Designing a minibinder for ribosomal protein uS10

An isoleucine on a target helix, surrounded by a valine and several phenylalanines from the binder, marks the site we are studying. The target is small ribosomal subunit protein uS10 from Annandia, and its partner is an 82-residue minibinder.

Target sequence: MNNLILRIIFKSFNFNLIYNEMIKIIEIVYLNGSNIRGPVCLPTKIEKFTLLTSPHTHKDSRDQYEIRTYKRFIDIIEPNEKIIESLMHIDLIAGVDINISVH

Starting design: DVMTVDEFFKEKYEIGKKVAEAFKAVAGDDEDLDGSEEAQAFVANLSDEEIDAVFFGAYYAKKNVGDEELLRLFRRVIRALN

A model of the two together, with the target as the first chain:
Amino acid sequence: MNNLILRIIFKSFNFNLIYNEMIKIIEIVYLNGSNIRGPVCLPTKIEKFTLLTSPHTHKDSRDQYEIRTYKRFIDIIEPNEKIIESLMHIDLIAGVDINISVH
Amino acid sequence: DVMTVDEFFKEKYEIGKKVAEAFKAVAGDDEDLDGSEEAQAFVANLSDEEIDAVFFGAYYAKKNVGDEELLRLFRRVIRALN
Repeated sequence: MNNLILRIIFKSFNFNLIYNEMIKIIEIVYLNGSNIRGPVCLPTKIEKFTLLTSPHTHKDSRDQYEIRTYKRFIDIIEPNEKIIESLMHIDLIAGVDINISVH
Repeated sequence: DVMTVDEFFKEKYEIGKKVAEAFKAVAGDDEDLDGSEEAQAFVANLSDEEIDAVFFGAYYAKKNVGDEELLRLFRRVIRALN
């Protein structure tokens, strides 16, 4: 109750989507007058894959792919009930994974 | 650090403006040159904090616009990052 902190963790494959969602959250905090901590850049997860499209063909361009997962979090310091209500009504966008934890 | 939302955006805007102005110095006034080797190398070397500052600073510039040319410059950097 005292010193309540909501941590919102954003994950996405797309920079533009993650920033758009973070800005939505920050606007809610702005309208309702709480303070924030962050955003904090968490290490980008990079996963690399090699795909064999033809076992008999050797191409100049390798069939190597990588998937990057961008991660950020924002802490909302002592959110009021209006902020919590607004977060419950926020529309989730496809392509951004949002997790909320209470501390 | 704990900040108000205004302090947060103002901080990102100041950093992002410096990044955007440095990009203009490298890429010039001609947006056709944003694909040049010099411009692409510049954005490839930006840190995560600089990239964050550009995105959040562009939002701040849009909301508090008195400088359309600076907003356009922010958008050039974002396009080059994509």

That isoleucine is the target's Ile26, part of a largely nonpolar surface that includes Phe15, Tyr19, Met22, Ile23 and Pro39. The binder covers this surface with its first and third helices, while its Met3 makes a backbone hydrogen bond with the target strand at Ile36. All structures here, and all verdicts on whether binding rises, falls or holds, are computed rather than measured. Each step modifies the running best and is compared with it.

1. Q: Binder Phe9, in helix 1, rests against target Ile26. What would you expect p.Phe9Thr to do to binding, if anything?

A: It is predicted to weaken binding greatly, so Phe9 stays. No reliable bound arrangement emerges. A short, polar threonine probably cannot cover the isoleucine as a broad ring does.

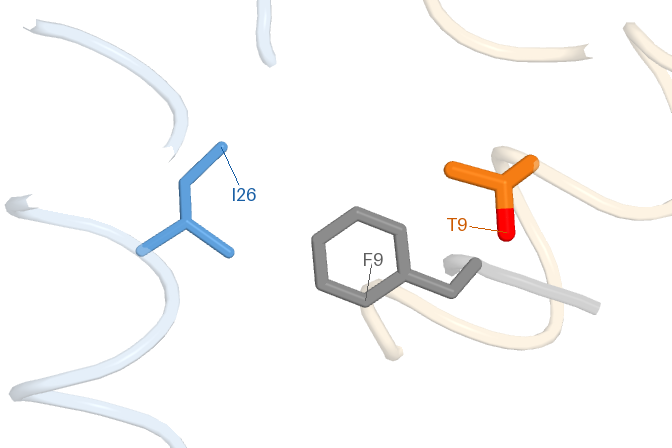
The p.Phe9Thr substitution beside target Ile26, with the old side chain gray, the new one orange and the target blue. These views use one predicted model apiece and draw its polar contacts as dashes; the description keeps to bonds found in a majority of the models.

2. Q: Binder Thr4, in the opening loop, grazes target Asn35. Compared with the running best, does the p.Thr4His version bind better?

A: No, predicted binding declines, and we keep threonine. Histidine brushes target Gly33 and Asn35, contacts too light to explain the loss. Threonine often caps the start of a helix, so the cost may lie within the binder.

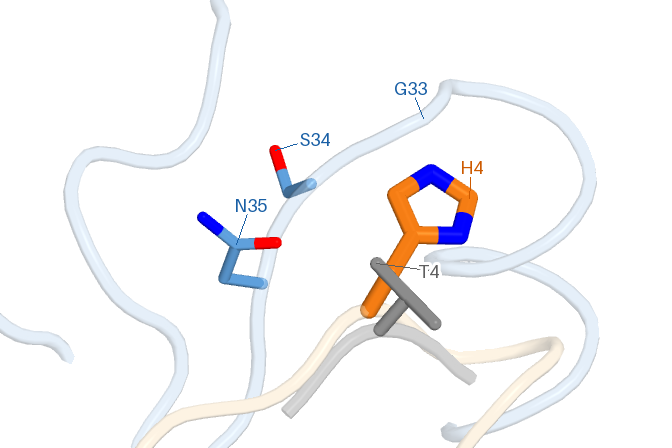
The p.Thr4His substitution near target Gly33, Ser34 and Asn35.

3. Q: Return to binder Phe9 and its contact with target Ile26. Should we prioritize p.Phe9Arg when choosing binders to make?

A: No, modelled binding falls steeply, and the starting design stands. The variant cannot be placed on the target with confidence. Arginine has the reach that threonine lacks, which suggests that length alone cannot replace an aromatic ring here.

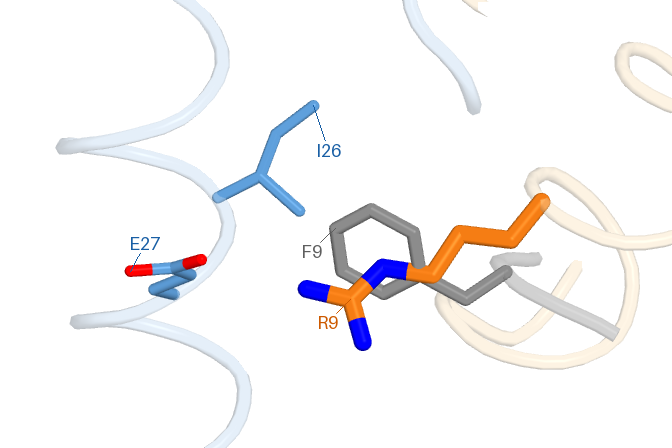
The p.Phe9Arg substitution with target Ile26 and Glu27.

4. Q: Binder Asp1 lightly touches target Ile36, Arg37 and Gly38, while binder Ile51, in helix 3, sits against target Phe15. Does p.Asp1Gln + p.Ile51Thr improve or worsen binding?

A: It worsens predicted binding, and neither substitution is kept. Both new residues retain the old partners. Threonine may be a poorer, more polar neighbour for the phenylalanine, but the pair does not let us assign blame.

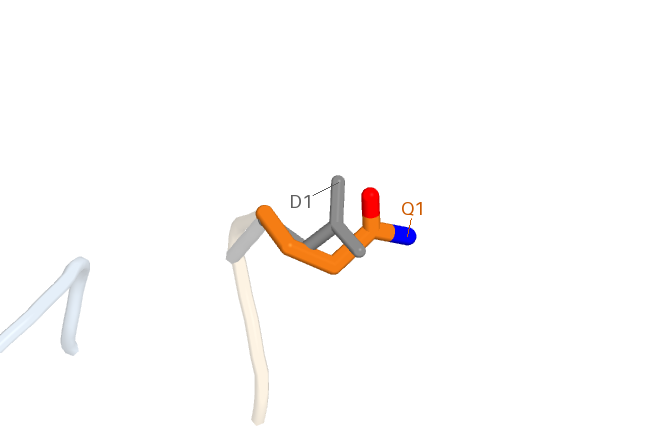
The p.Asp1Gln substitution, with no target residue close enough to draw.

5. Q: Binder Phe9 meets target Ile26, and binder Phe55, in helix 3, lies against target Phe15, Asn16 and Tyr19. Does p.Phe9Tyr + p.Phe55Tyr make a better or a worse binder?

A: A much better one by prediction, and it becomes the running best. Both rings keep their packing. Tyr9 adds a hydrogen bond to target Glu27, while Tyr55 adds one to target Asn16 and a backbone hydrogen bond with Tyr19. Elsewhere, binder Asp6 gains a hydrogen bond to target Tyr30, and binder Asp48 and Glu49 settle against target Arg72 and Cys41 respectively, although binder Asp52 lets go of target Tyr19. The hydroxyls probably help by reaching polar groups around the nonpolar patch, but neither can be credited alone.

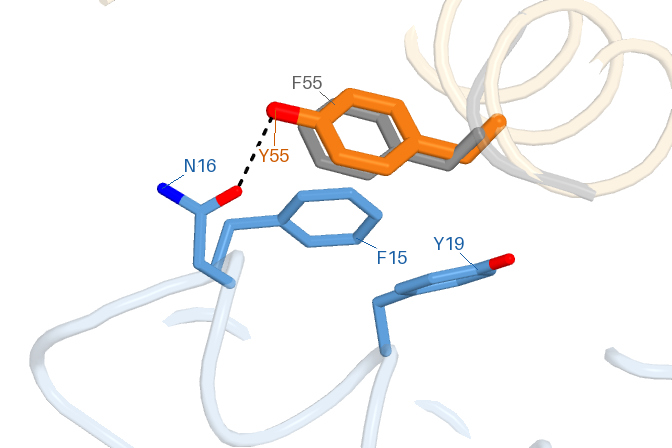
The p.Phe55Tyr substitution with target Phe15, Asn16 and Tyr19.

6. Q: Binder Asp6, in helix 1, leans on target Tyr30 and hydrogen-bonds to it. Is there any binding penalty from p.Asp6Trp?

A: Yes, a large predicted penalty, so aspartate remains. Tryptophan only skims Tyr30. Binder Val2 also loses target Arg37 and Ile77, and the backbone bond between binder Met3 and target Ile36 disappears. The bulky ring seems both to forfeit a polar contact and to dislodge the opening loop.

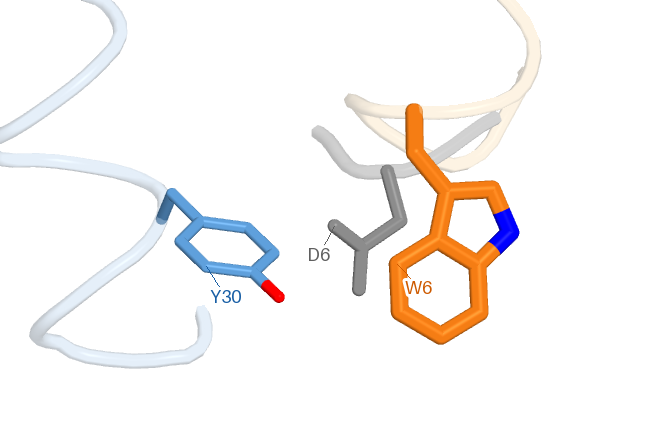
The p.Asp6Trp substitution beside target Tyr30.

7. Q: Binder Lys24, in helix 1, has no lasting target contact, whereas binder Tyr59, in helix 3, lies against target Ile23 and Glu27 and hydrogen-bonds to the latter. What would you expect from p.Lys24Arg + p.Tyr59His?

A: Computed binding weakens, and the pair is dropped. Arg24 finds no steady partner, and His59 keeps Ile23 and the hydrogen bond but stops packing against Glu27. Other contacts shift both ways: binder Asp48 gains a salt bridge with target Arg72, for example, while binder Tyr55 loses its backbone bond with target Tyr19. The smaller ring is a plausible cause, though this step cannot isolate it.

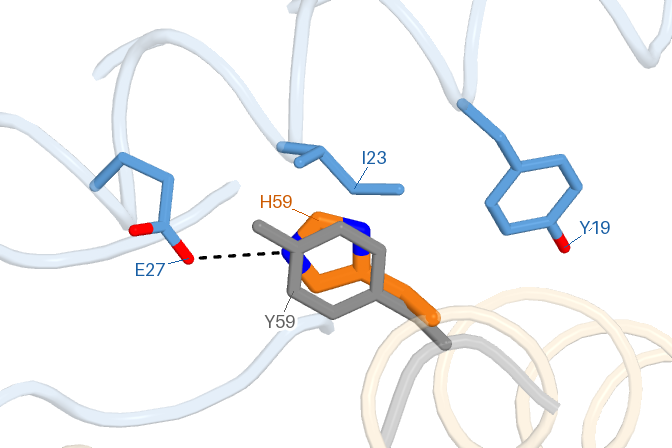
The p.Tyr59His substitution with target Tyr19, Ile23 and Glu27.

8. Q: Take binder Tyr59 again, against target Ile23 and Glu27. Does p.Tyr59His alone improve on the running best?

A: No, predicted binding declines, so tyrosine stays. Histidine again hydrogen-bonds to Glu27 without packing against it. Binder Asp6 loses its hydrogen bond to target Tyr30, and binder Asp48 and Glu49 lose their packing against target Arg72 and Cys41. This substitution is costly by itself, suggesting that the larger ring matters beyond its hydrogen bond.

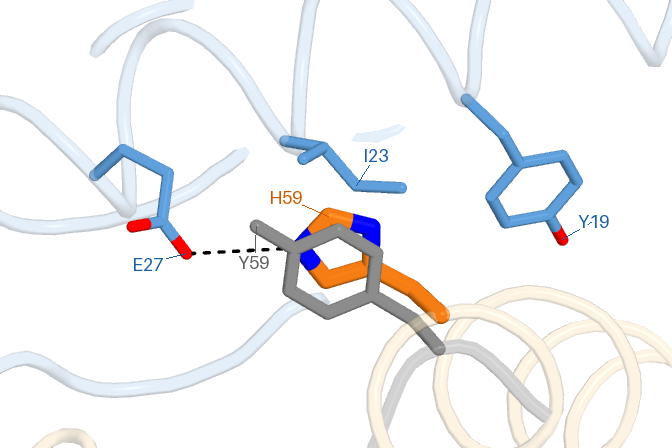
The lone p.Tyr59His substitution with target Tyr19, Ile23 and Glu27.

9. Q: Binder Asp1 makes only glancing contact with target Ile36, Arg37 and Gly38. Should we prioritize p.Asp1Ser?

A: Yes, modelled binding rises, and serine joins the running best. It brushes Ile36 and Arg37 and forms no new bond to the target, so the contacts do not explain the gain.

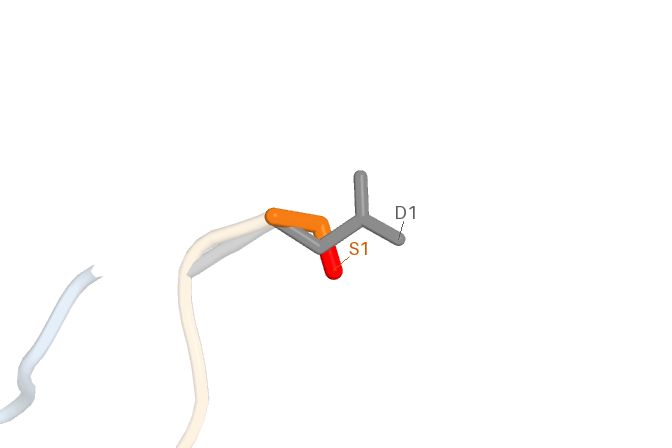
The p.Asp1Ser substitution, with no target residue near enough to show.

10. Q: Binder Tyr9 contacts target Ile26 and Glu27, and binder Tyr55 contacts target Phe15, Asn16 and Tyr19. Can you tell whether p.Tyr9Phe + p.Tyr55Phe improves or worsens binding?

A: It worsens predicted binding sharply, and both tyrosines are retained. The phenylalanines still pack, but the hydrogen bonds from both positions vanish. Binder Ile51 and Asp52 engage target Tyr19, while binder Asp6 leaves target Tyr30 and binder Glu49 leaves target Cys41. This reversal supports the value of the hydroxyls as a pair.

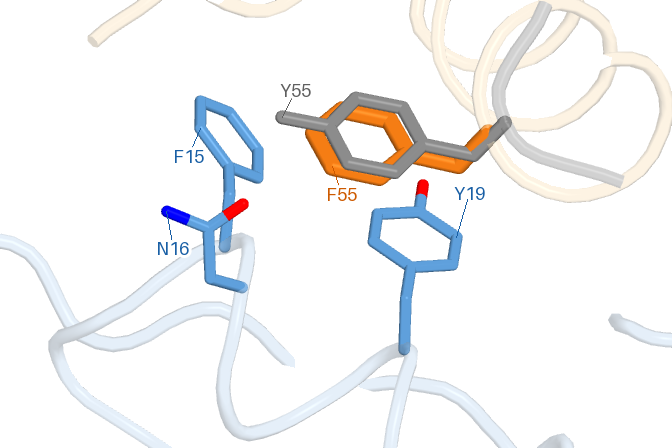
The p.Tyr55Phe substitution with target Phe15, Asn16 and Tyr19.

11. Q: Binder Phe8, in helix 1, nestles among target Ile26, Ile36 and Pro39, and the binder's last residue, Asn82, hydrogen-bonds to target Asn16. Does p.Phe8His + p.Asn82His give a better or a worse binder?

A: A far worse one in the prediction, so both are discarded. There is no trustworthy complex to inspect. A polar histidine probably suits the nonpolar surroundings of position 8 poorly, but the terminal substitution may contribute too.

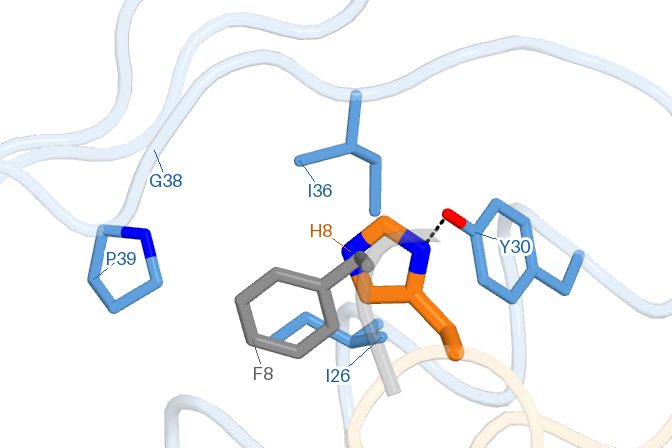
The p.Phe8His substitution among target Ile26, Tyr30, Ile36, Gly38 and Pro39.

12. Q: Binder Lys12, in helix 1, just reaches target Pro39. Does p.Lys12Ile carry any binding penalty?

A: None; it brings a predicted bonus and is carried forward. Ile12 itself makes no consistent target contact. However, binder Val5 now meets target Ile36, binder Asp48 hydrogen-bonds to target Thr44, and binder Asp52 rests against target Phe15. The benefit may be indirect, through the way the binder's helices settle.

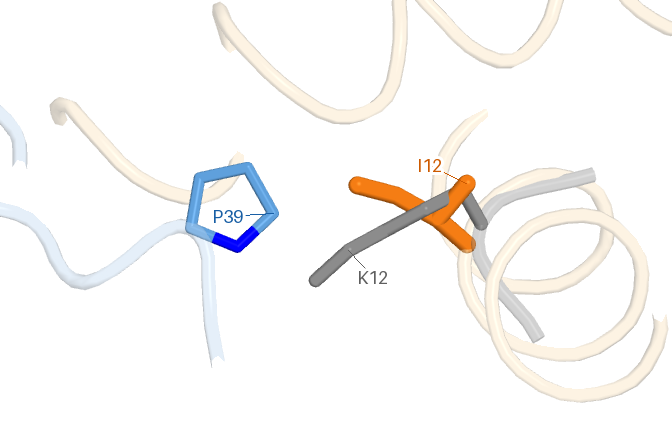
The p.Lys12Ile substitution near target Pro39.

13. Q: Binder Phe56, in helix 3, is surrounded by target Tyr19, Met22, Ile23, Ile26 and Pro39. What should p.Phe56Tyr do to binding, if anything?

A: It is expected to weaken it, and we keep phenylalanine. Tyrosine holds Tyr19, Ile23 and Ile26 but loses Met22 and Pro39. Binder Tyr55 and Asn82 also lose their hydrogen bonds to target Asn16. This greasy pocket probably offers a hydroxyl no partner, forcing the ring to shift.

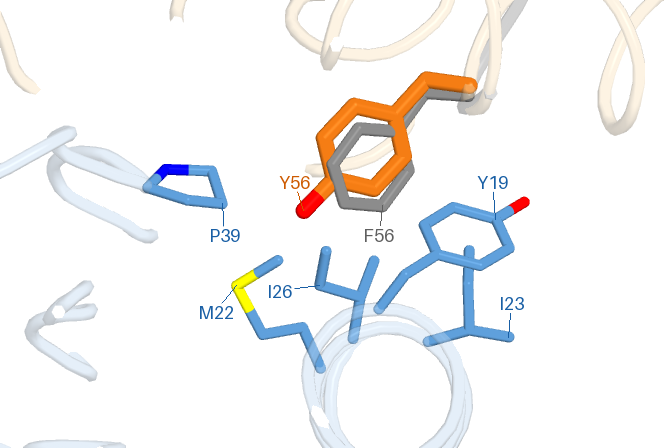
The p.Phe56Tyr substitution among target Tyr19, Met22, Ile23, Ile26 and Pro39.

14. Q: Binder Val2, in the opening loop, lies against target Asn35, Arg37 and Ile77. Does the p.Val2Thr version bind better than the running best?

A: No, predicted binding is about on a par, and valine stays. The similarly shaped threonine keeps Asn35 and exchanges packing against Arg37 and Ile77 for a hydrogen bond to Arg37. Gain and loss may roughly cancel.

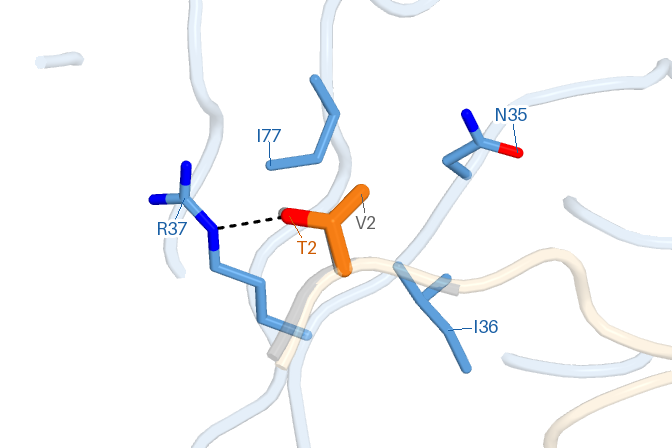
The p.Val2Thr substitution with target Asn35, Ile36, Arg37 and Ile77.

15. Q: Binder Val5, in helix 1, sits among target Ile26, Val29, Tyr30 and Ile36. Does p.Val5Leu deserve priority?

A: No, computed binding falls heavily, so valine is kept. No dependable binding position is found. Leucine is also nonpolar, so its greater length and different branching are the likely trouble in a snug space.

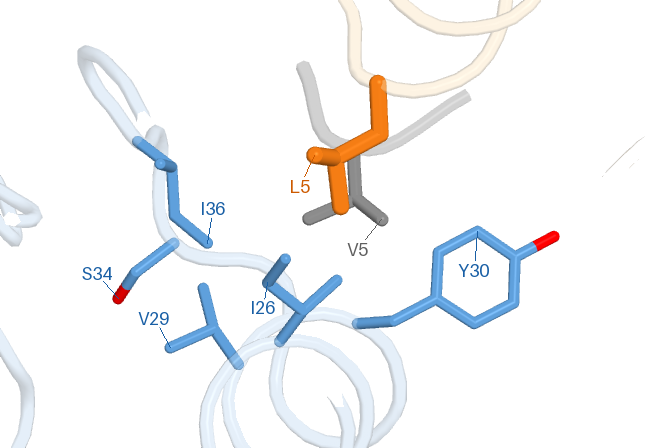
The p.Val5Leu substitution among target Ile26, Val29, Tyr30, Ser34 and Ile36.

16. Q: Binder Phe56 spans target Tyr19, Met22, Ile23, Ile26 and Pro39. Does p.Phe56Ile improve or worsen binding?

A: It worsens modelled binding greatly and is not adopted. Isoleucine retains only Pro39. Binder Val5 also loses target Ile26, and a new salt bridge from binder Lys63 to target Glu27 does not make up the difference. The smaller, branched side chain apparently cannot fill the pocket.

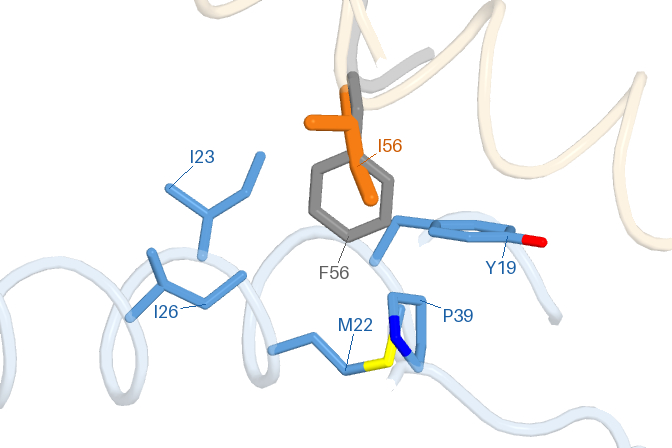
The p.Phe56Ile substitution among target Tyr19, Met22, Ile23, Ile26 and Pro39.

The best design overall comes from step 12 and carries p.Asp1Ser + p.Phe9Tyr + p.Lys12Ile + p.Phe55Tyr. It is predicted to bind far better than the start, through a confidently modelled interface.

Final design: SVMTVDEFYKEIYEIGKKVAEAFKAVAGDDEDLDGSEEAQAFVANLSDEEIDAVYFGAYYAKKNVGDEELLRLFRRVIRALN

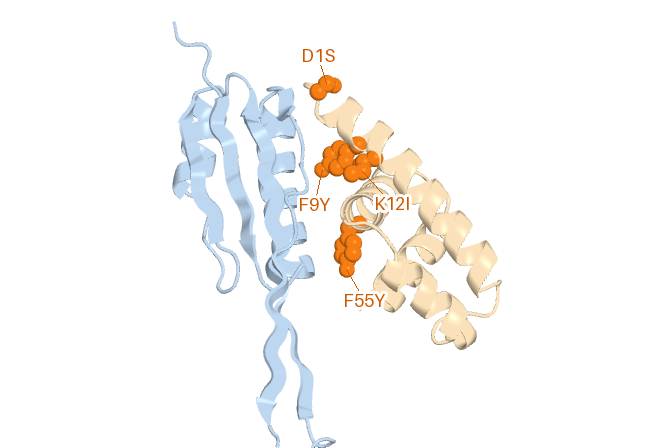
The whole final complex, with the target pale blue, the binder pale orange and side chains that differ from the start as orange spheres.

What, then, does this target want? At the centre, around target Ile26, the predictions favor closely fitted nonpolar side chains: valine at binder position 5, phenylalanine at 56 and probably phenylalanine at 8, which is tested only in a pair.

Around that centre, they favor rings that both pack and hydrogen-bond. Binder Tyr9 and Tyr55, supported together, reach target Glu27 and Asn16, and binder Tyr59 covers target Ile23 while bonding to Glu27. The favored design also keeps binder Asp6 on target Tyr30 and the backbone of binder Met3 paired with target Ile36. Farther out, binder Ser1, Thr4 and Ile12 are preferred for reasons their own contacts do not reveal, and position 2 accepts valine or threonine.

The predictions argue against threonine or arginine at binder position 9, leucine at 5, tryptophan at 6 and histidine at 59. At 56 they disfavor both an added hydroxyl and the loss of the ring. Overall, they favor an exact nonpolar fit in the middle, with polar groups placed where the target offers them a partner.